The starting design was a helical minibinder of 66 residues, set against a nuclear transport factor 2 family protein from Bacteroidota. All structures and binding outcomes here were predicted by computation, and none was measured.

Target: MKQLVSILVLASFLSSCTQVADGHIKKSEHHFGTVEVGDAKSAAMDAFNDAYLANDMTGQDELFAENAVANVNGVETTPAAMMEGFLQGRNFYSDITNSDRATGTFILDSGEVYTNTWFTWTGTSNATGVTVDSPVQASFKWENDKVVEVNFLYDSHDYIVNMGAE

Starting binder: SDDDLIEILKKWVKRKKVLHYQLGGDDYEKLDKDMDIFFEIVVNQLESKNSNPEEVQELKQKYDAA

This is the structural model for those sequences.
Amino acid sequence: MKQLVSILVLASFLSSCTQVADGHIKKSEHHFGTVEVGDAKSAAMDAFNDAYLANDMTGQDELFAENAVANVNGVETTPAAMMEGFLQGRNFYSDITNSDRATGTFILDSGEVYTNTWFTWTGTSNATGVTVDSPVQASFKWENDKVVEVNFLYDSHDYIVNMGAE
Amino acid sequence: SDDDLIEILKKWVKRKKVLHYQLGGDDYEKLDKDMDIFFEIVVNQLESKNSNPEEVQELKQKYDAA
């Protein structure tokens, strides 16, 4: 079942669209929530990504609920396997950095809470010598101060092509 | 801050083009919908404060075009 239907149905329930008569920007008819920056959950996500950059993710498993799910480019896995896979990337890339990072925690009217981050991952392939820039978007879904779902999405084409000299 | 929120919108617009090429199956559809929801939350927050209205409008147009 495609989730596009669920979003469209929610949009149709937002009947309080306000037209701007004096030049203010029209408000969205979709659902509402709030976003925070610099909050504790955003800091926890930044710390997770900083641990990756330090090549030491010891203790980061404590973020995750026991049965948490991870998705990396749409492939379901576990947080432990995800973290191990991220650390193994150092076998293929050197000089790994992140740039242009922004992180915020989103509290939806439904009560769902997500922390989202955006950054550019940069690494130099050991095999090809090519420096790869990969835009990344990642999210944590929170329940009871634990992450129950983590998603990482990044442009994998140049990363994969340069990983194995192929 | 409102400047931080503007930076999130800018990065979100940039990422939408990339993520559309990554999202190839039904399993990606939830995240694509969540991207739109999160974008709107930031826009609504800025609009409610009448913060940076010309830049917010420009970013909405870029997001829709991406």
């Amino acid at each position: 079942m495609k989730q596009l239907v669920s979003i469209l149905v929610l949009a149709s329930f937002l009947s309080s669209c306000t037209q701007v008569a004096d030049g203010h920007i029209k408000k969205s008819e979709h659902h509402f929530g709030t976003v925070e920056v610099g909050d504790a959950k955003s800091a926890a996500m930044d710390a997770f990504n900083d641990a990756y950059l330090a090549n030491d993710m010891t203790g980061q498993d404590e973020l995750f609920a026991e049965n948490a799910v991870a998705n990396v480019n749409g492939v379901e896995t576990t947080p432990a396997a995800m973290m191990e896979g991220f650390l193994q990337g150092r076998n293929f890339y050197s000089d790994i950095t992140n740039s242009d990072r922004a992180t915020g925690t989103f509290i939806l009217d439904s009560g769902e809470v997500y922390t989202n981050t955006w950054f550019t991952w940069t690494g130099t392939s050991n095999a090809t010598g090519v420096t790869v820039d990969s835009p990344v978007q990642a999210s944590f879904k929170w329940e009871n101060d634990k992450v129950v779902e983590v998603n990482f999405l990044y442009d994998s084409h140049d990363y994969i092509v340069n990983m194995g000299a192929e | 801050s409102d400047d931080d929120l503007i930076e999130i919108l800018k990065k979100w617009v940039k990422r939408k083009k990339v993520l559309h090429y990554q999202l190839g199956g039904d399993d990606y559809e939830k995240l694509d919908k969540d991207m739109d929801i999160f974008f709107e939350i930031v826009v609504n927050q800025l609009e409610s404060k009448n913060s940076n209205p010309e830049e917010v409008q420009e970013l909405k147009q870029k997001y829709d075009a991406a």

The binder's first two helices lay across the target's strands. On helix 1, Trp12 and Arg15 rested on target Trp118, and Leu19 on target Leu153. On helix 2, Phe38, Ile41 and Val42 gathered around target Phe106.

Step 1 changed proline 53 to glycine in binder helix 3, where the proline had no lasting target contact. The substitution neither helped nor hurt predicted binding, so the starting design remained the incumbent. Gly53 also stayed off the interface, which probably explained the indifference.

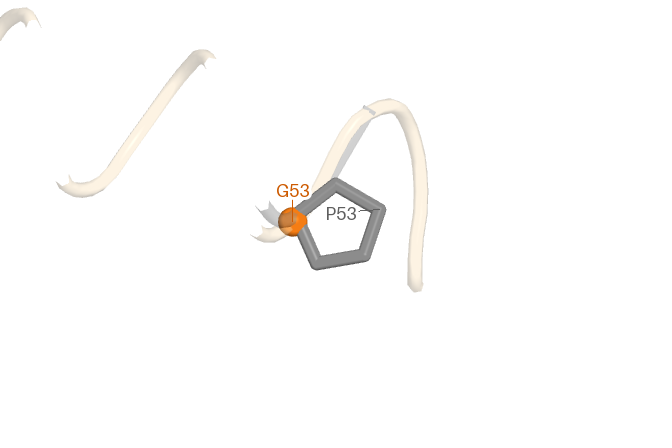
Proline 53 to glycine, with the old side chain gray and the new orange; target residues, blue in close-ups, were too distant to draw. The close-ups each come from a single predicted structure, whose polar contacts are dashed; the text goes by what most predictions agree on, which may be fewer bonds.

Step 2 changed lysine 14 to proline and tyrosine 21 to lysine, both on helix 1 and neither in steady contact. The pair seemed to help predicted binding greatly and was carried forward. The pose shifted, Lys21 formed a salt bridge with target Asp155, Arg15 formed one with target Asp100, and Gln22 hydrogen-bonded to target Ser156. Pro14 had no partner, making the charge pairing at 21 a plausible cause, though it was not isolated.

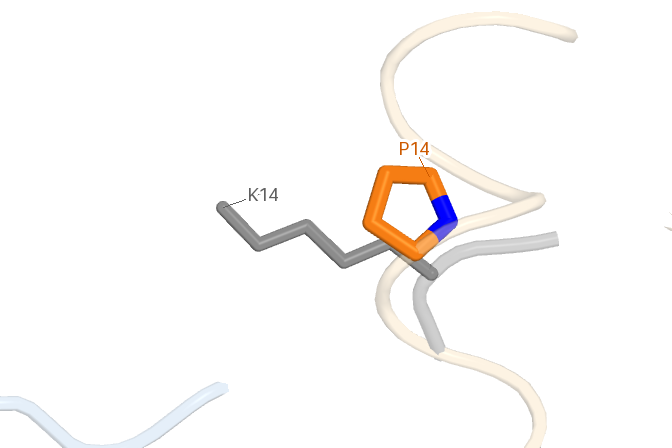
Lysine 14 to proline, with no target residue near enough to draw.

Step 3 changed glutamate 7 to lysine on helix 1, where the glutamate grazed target Ala102. The design ended up a weaker predicted binder and was set aside. Lys7 found no partner. Binder Lys11 gained a hydrogen bond to the backbone of target Asp100, but Arg15 lost its salt bridge there, so the charge reversal may have acted indirectly.

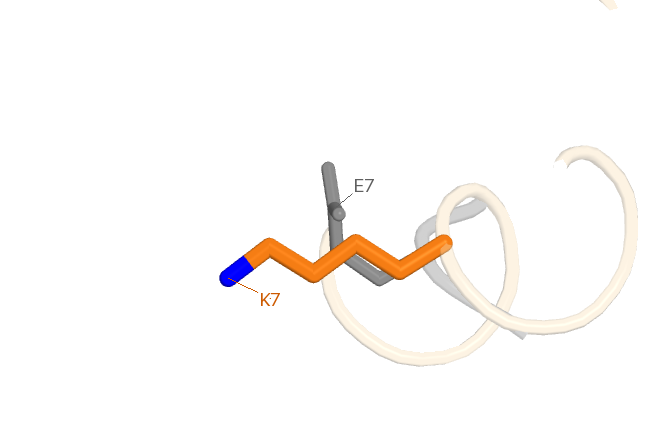
Glutamate 7 to lysine, with no target residue in drawing range.

Step 4 changed leucine 19 to asparagine and isoleucine 37 to phenylalanine. Leu19 had nestled among target residues including Pro135, Leu153 and Tyr154, while Ile37 on helix 2 had no steady contact. Computed affinity moved sharply downward, and the incumbent stood. Asn19 lost its contacts, Phe37 reached target Leu108, and the pose shifted. A polar amide probably suited the leucine's largely nonpolar site poorly.

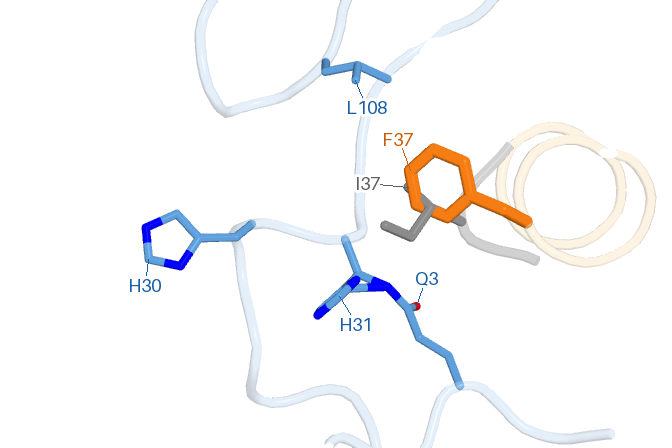
Isoleucine 37 to phenylalanine, with target Gln3, His30, His31 and Leu108.

Step 5 changed tryptophan 12 to phenylalanine, at a helix 1 position resting on target Trp118. Predicted affinity improved, and the variant became the incumbent. Phe12 kept that contact, Lys11 hydrogen-bonded to the backbone of target Asp100, and Arg15 traded its salt bridge for contact with target Gln137. The smaller ring may have let the helix settle more comfortably.

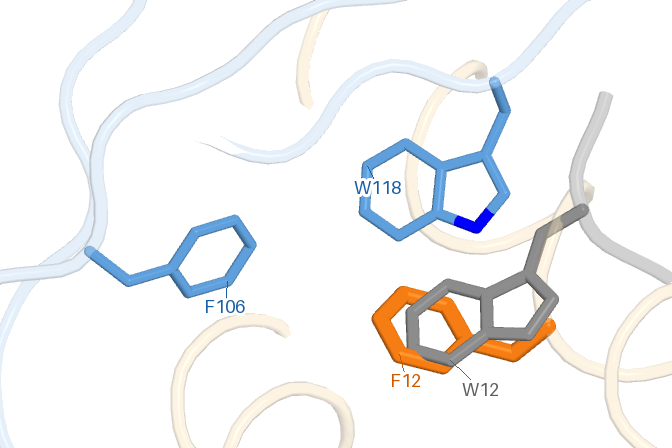
Tryptophan 12 to phenylalanine, with target Phe106 and Trp118.

Step 6 changed proline 14 to lysine, arginine 15 to alanine and aspartate 32 to lysine. Only Arg15 had engaged the target, at its Trp118, Gln137 and Leu153. With these applied, modelled binding was enhanced, and all three were kept. Lys14 met target Pro135, Ala15 sat against target Gln137, and Lys32 on helix 2 stayed free. Binder Phe12, Leu31 and Val42 gained nonpolar contacts. Removing a helix-straining proline and a bulky arginine may have improved the fit, but their shares could not be separated.

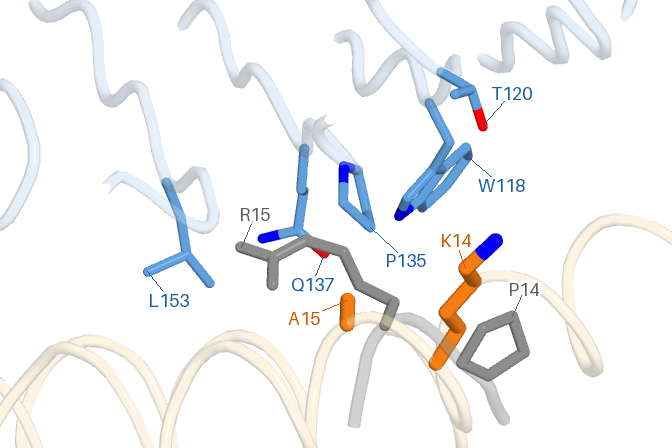
Arginine 15 to alanine and proline 14 to lysine, with target Trp118, Pro135 and Gln137.

Step 7 changed isoleucine 8 to alanine, leucine 19 to asparagine and isoleucine 37 to phenylalanine. These had touched target Trp118, Leu153 and Leu108, respectively. The combination hurt predicted binding badly and was dropped. Ala8 only brushed target Ala102, Asn19 again had no partner, and Phe37 met target His30 and His31. The pose shifted and binder Lys21 lost its salt bridge, suggesting that helix 1 needed its nonpolar anchors.

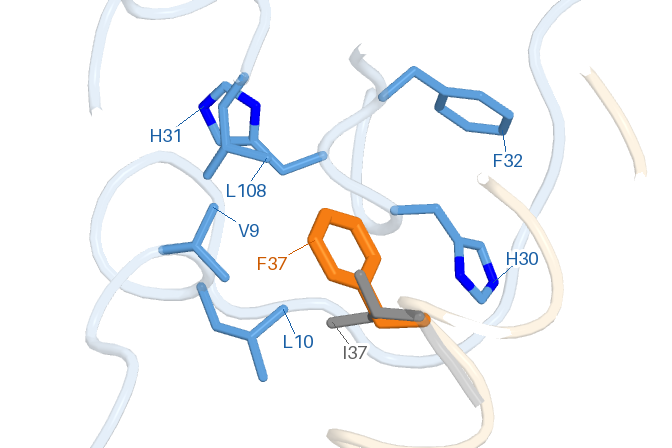
Isoleucine 37 to phenylalanine, with the old binder overlaid on the new pose near target His30, His31, Phe32 and Leu108.

Step 8 changed phenylalanine 38 to asparagine, isoleucine 41 to valine and glutamine 45 to asparagine, all on helix 2. The first two had covered target Phe106 and Leu108, with Phe38 also reaching target Tyr114 and Asn116, while Gln45 hydrogen-bonded to the backbone of target Val35. The changes seemed to hurt predicted binding and were not kept. Asn38 retained only target Phe106, Val41 lost target Leu108, and Asn45 bonded to the backbone of target Gly33 instead. Reduced nonpolar coverage was the likely cost.

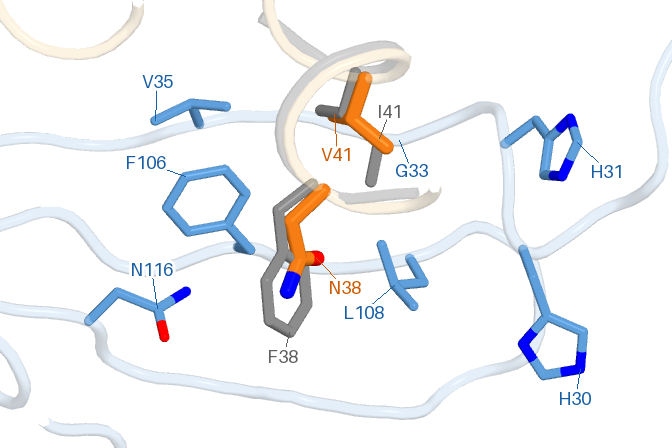
Isoleucine 41 to valine and phenylalanine 38 to asparagine, with target Gly33, Phe106, Leu108 and Asn116.

Step 9 changed lysine 11 to phenylalanine, phenylalanine 12 to valine and asparagine 44 to valine. Lys11 had bonded to the backbone of target Asp100, Phe12 had spanned target Phe106 and Trp118, and Asn44 had leaned on target Phe32. The design ended up a far weaker predicted binder and was discarded. Phe11 lacked the hydrogen bond, Val12 reached only target Trp118, and Val44 made only glancing contacts. Any of these losses could have contributed.

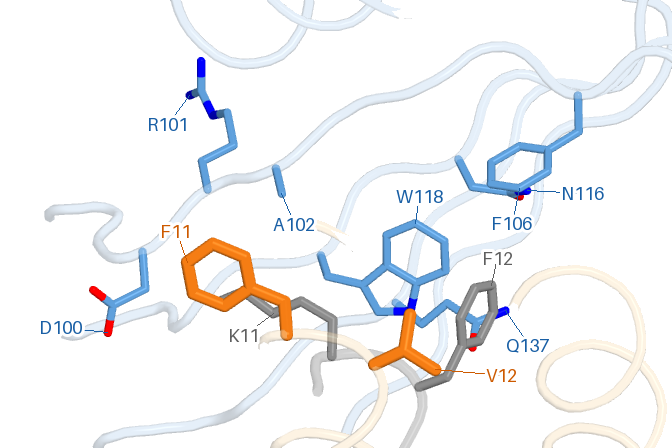
Lysine 11 to phenylalanine and phenylalanine 12 to valine, with target Asp100, Phe106 and Trp118.

Step 10 changed leucine 23 to tyrosine in the binder's loop and leucine 31 to lysine on helix 2. Both had touched target Leu153, and Leu23 also target Asn73. Computed affinity hardly moved, leaving the incumbent in place. Tyr23 added a hydrogen bond to the backbone of target Gly74, and Lys31 made one to target Asn151. New polar contacts may have offset lost packing.

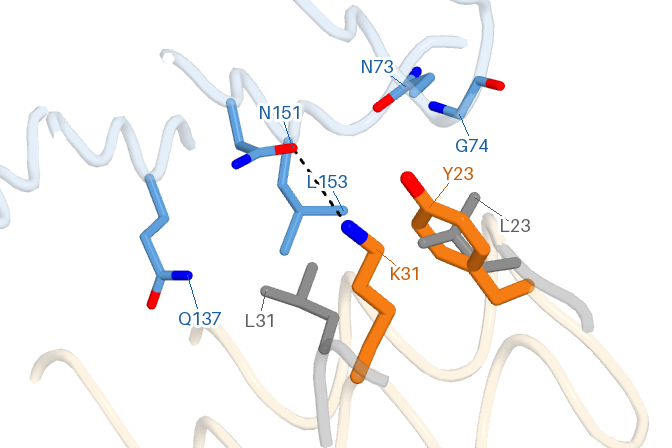
Leucine 23 to tyrosine and leucine 31 to lysine, with target Asn73, Gly74, Asn151 and Leu153.

Step 11 changed lysine 11 to histidine. Besides its bond to target Asp100, the lysine had lain against target Ala102 and Trp118. Predicted affinity was essentially unaltered, and lysine stayed. His11 preserved both the backbone hydrogen bond and the contact with target Trp118, apparently doing the same job.

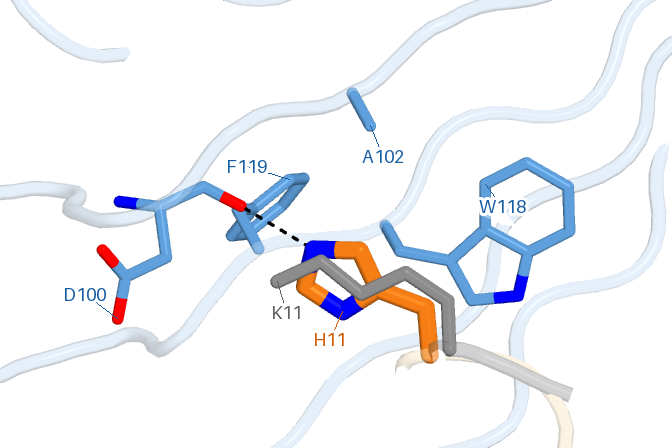
Lysine 11 to histidine, with target Asp100, Ala102, Trp118 and Phe119.

Step 12 changed aspartate 27 to threonine on helix 2, where the aspartate skimmed target Gly74. This neither helped nor hurt modelled binding and was not adopted. Thr27 was equally peripheral, and binder Leu31 lost contact with target Leu153 at no evident cost.

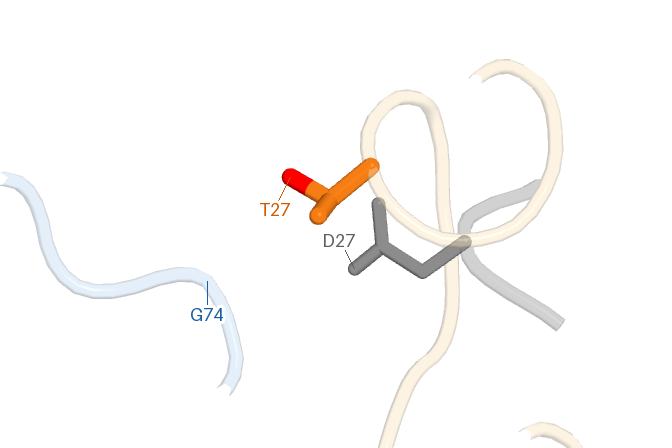
Aspartate 27 to threonine, with target Gly74.

Step 13 changed glutamine 22 to tyrosine at the end of helix 1. The glutamine had hydrogen-bonded to target Asn73 and Ser156 while lying along target residues 153 to 155. The substitution seemed to hurt predicted binding and was rejected. Tyr22 bonded instead to target Asp155 and the backbone of target His157, while binder Val18 and Lys21 each lost some packing. The ring probably fitted less well than the flexible amide.

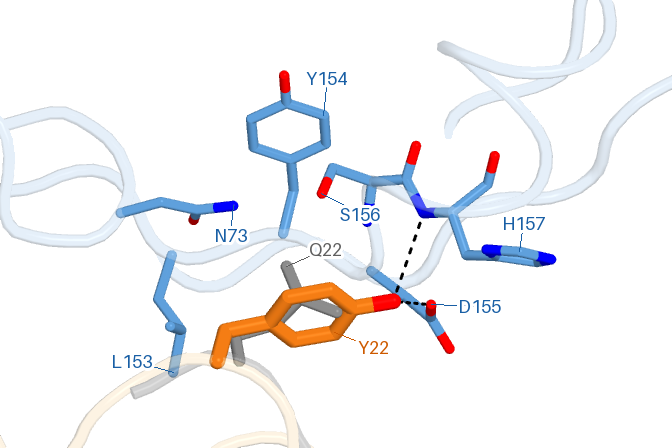
Glutamine 22 to tyrosine, with target Asn73, Asp155, Ser156 and His157.

Step 14 changed phenylalanine 12 to leucine, where the ring had touched target Phe106 and Trp118. The variant was predicted to bind much like the incumbent, which was retained. Leu12 kept only target Trp118, suggesting that a medium-sized nonpolar side chain sufficed without being aromatic.

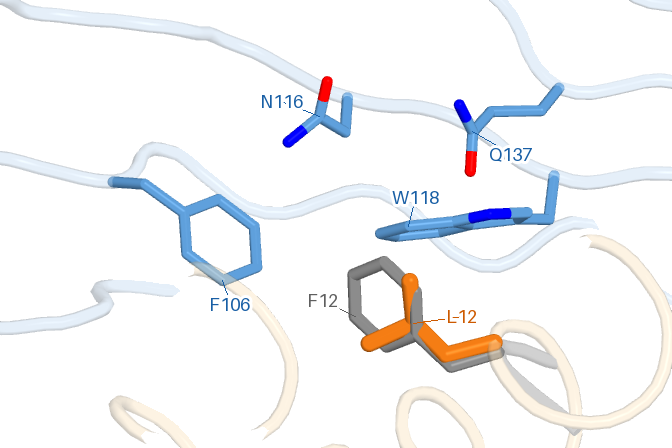
Phenylalanine 12 to leucine, with target Phe106, Asn116, Trp118 and Gln137.

Step 15 changed leucine 23 to phenylalanine, at the loop position against target Asn73 and Leu153. Computed affinity moved downward, so leucine stayed. Phe23 kept both partners and added target Gly74, without the hydrogen bond tyrosine had made. Binder Leu31 lost its contact, but that had been harmless in step 12, so the contacts did not clearly explain the decline.

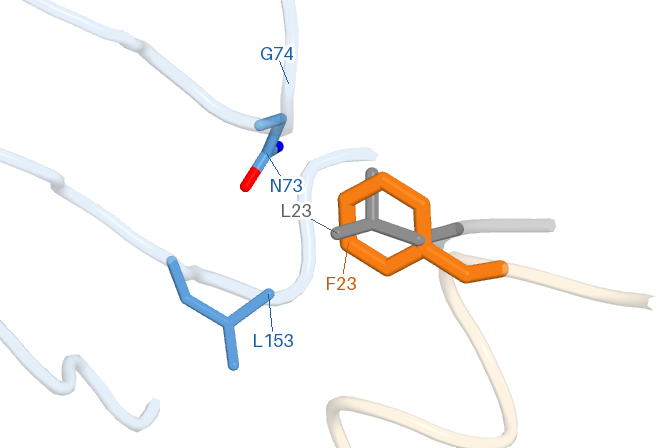
Leucine 23 to phenylalanine, with target Asn73, Gly74 and Leu153.

Step 16 changed lysine 11 to isoleucine, lysine 21 to tyrosine and lysine 33 to glutamine. Lys11 had bonded to target Asp100, Lys21 had paired with target Asp155, and Lys33 had been free. Predicted affinity was severely compromised, and the incumbent held. Ile11 still touched target Ala102 and Trp118 but made no hydrogen bond, while Tyr21 and Gln33 had no steady partners. The pose shifted, plausibly because helix 1 lost polar tethers at both sites.

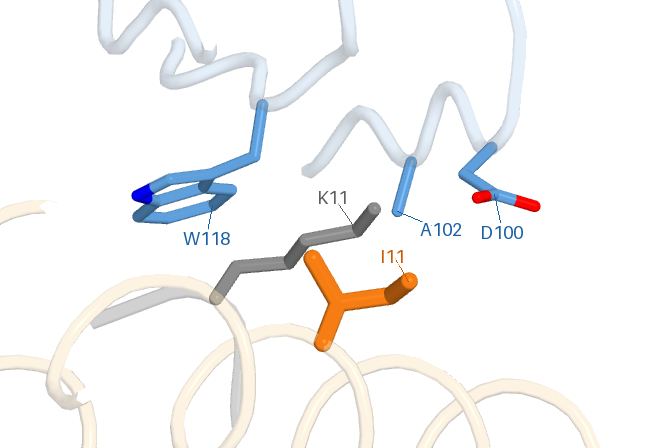
Lysine 11 to isoleucine, with target Asp100, Ala102 and Trp118.

Step 17 changed leucine 31 to serine, glutamate 40 to phenylalanine and isoleucine 41 to tyrosine along helix 2. Leu31 had touched target Leu153, Glu40 had grazed target His30 and Phe32, and Ile41 had sat on target Gly33, Thr34, Phe106 and Leu108. With these applied, expected binding was greatly reduced, and none was kept. Ser31 lost contact and Phe40 only brushed target His31. Tyr41 gained hydrogen bonds to the target backbone but left target Phe106, perhaps being too large for the site.

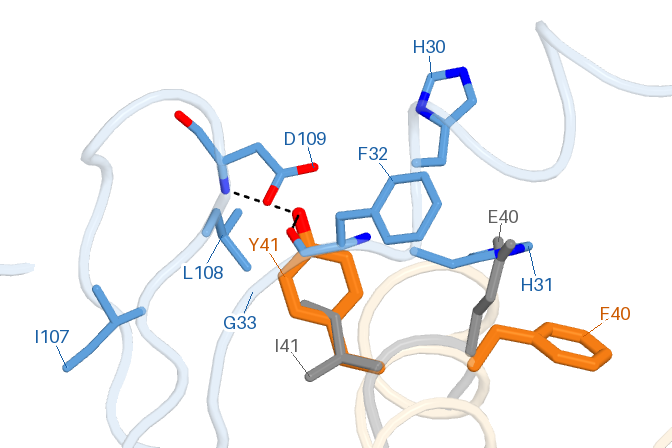
Isoleucine 41 to tyrosine and glutamate 40 to phenylalanine, with target His31, Phe32, Leu108 and Asp109.

Step 18 changed isoleucine 8 to methionine and lysine 21 to glutamine. Ile8 had rested on target Trp118, and Lys21 had formed the salt bridge with target Asp155. The pair hurt predicted binding and was dropped. Met8 kept its contact and added target Val35, whereas neutral Gln21 scarcely reached the aspartate. The lost charge pairing was the likelier cause, though it was not tested alone.

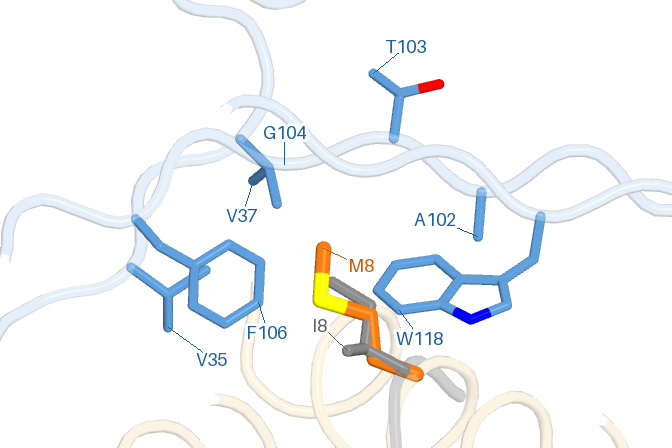
Isoleucine 8 to methionine, with target Val35, Ala102, Phe106 and Trp118.

The best design overall came from step 6 and was predicted to bind far better than the start, with a confidently modelled interface. It carried tryptophan 12 to phenylalanine, arginine 15 to alanine, tyrosine 21 to lysine and aspartate 32 to lysine, with position 14 back at its original lysine.

Final binder: SDDDLIEILKKFVKAKKVLHKQLGGDDYEKLKKDMDIFFEIVVNQLESKNSNPEEVQELKQKYDAA

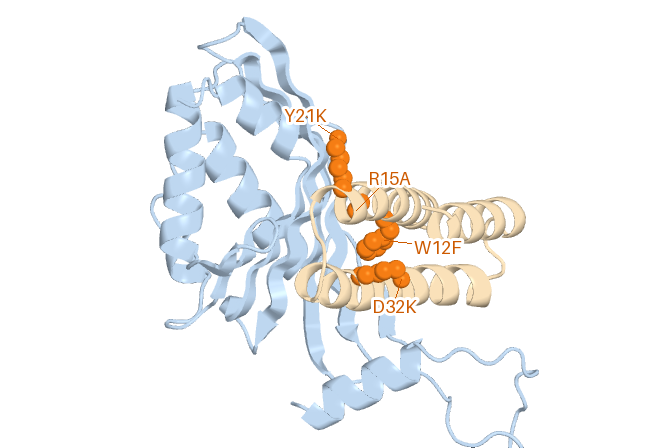
The final complex, with the target pale blue, the binder pale orange and side chains differing from the start as orange spheres.

For this target, the predictions favored nonpolar coverage of the strands, held by polar contacts at the edges. That meant binder Ile8 and a phenylalanine or leucine at 12 on target Trp118, binder Leu19 on target Leu153, and binder Phe38 and Ile41 over target Phe106 and Leu108. At the edges, they favored lysine at 21 for target Asp155, glutamine at 22 for target Asn73 and Ser156, and lysine or histidine at 11 for the backbone of target Asp100. Binder Lys14, Ala15 and Lys32 were favored as a group. Single substitutions argued against lysine at binder position 7, tyrosine at 22 and phenylalanine at 23. Combined substitutions argued, less specifically, against small side chains at 8 and 12, polar ones at 19 and 38, nonpolar ones at 11, a bulky ring at 41, and giving up the positive charge at 21.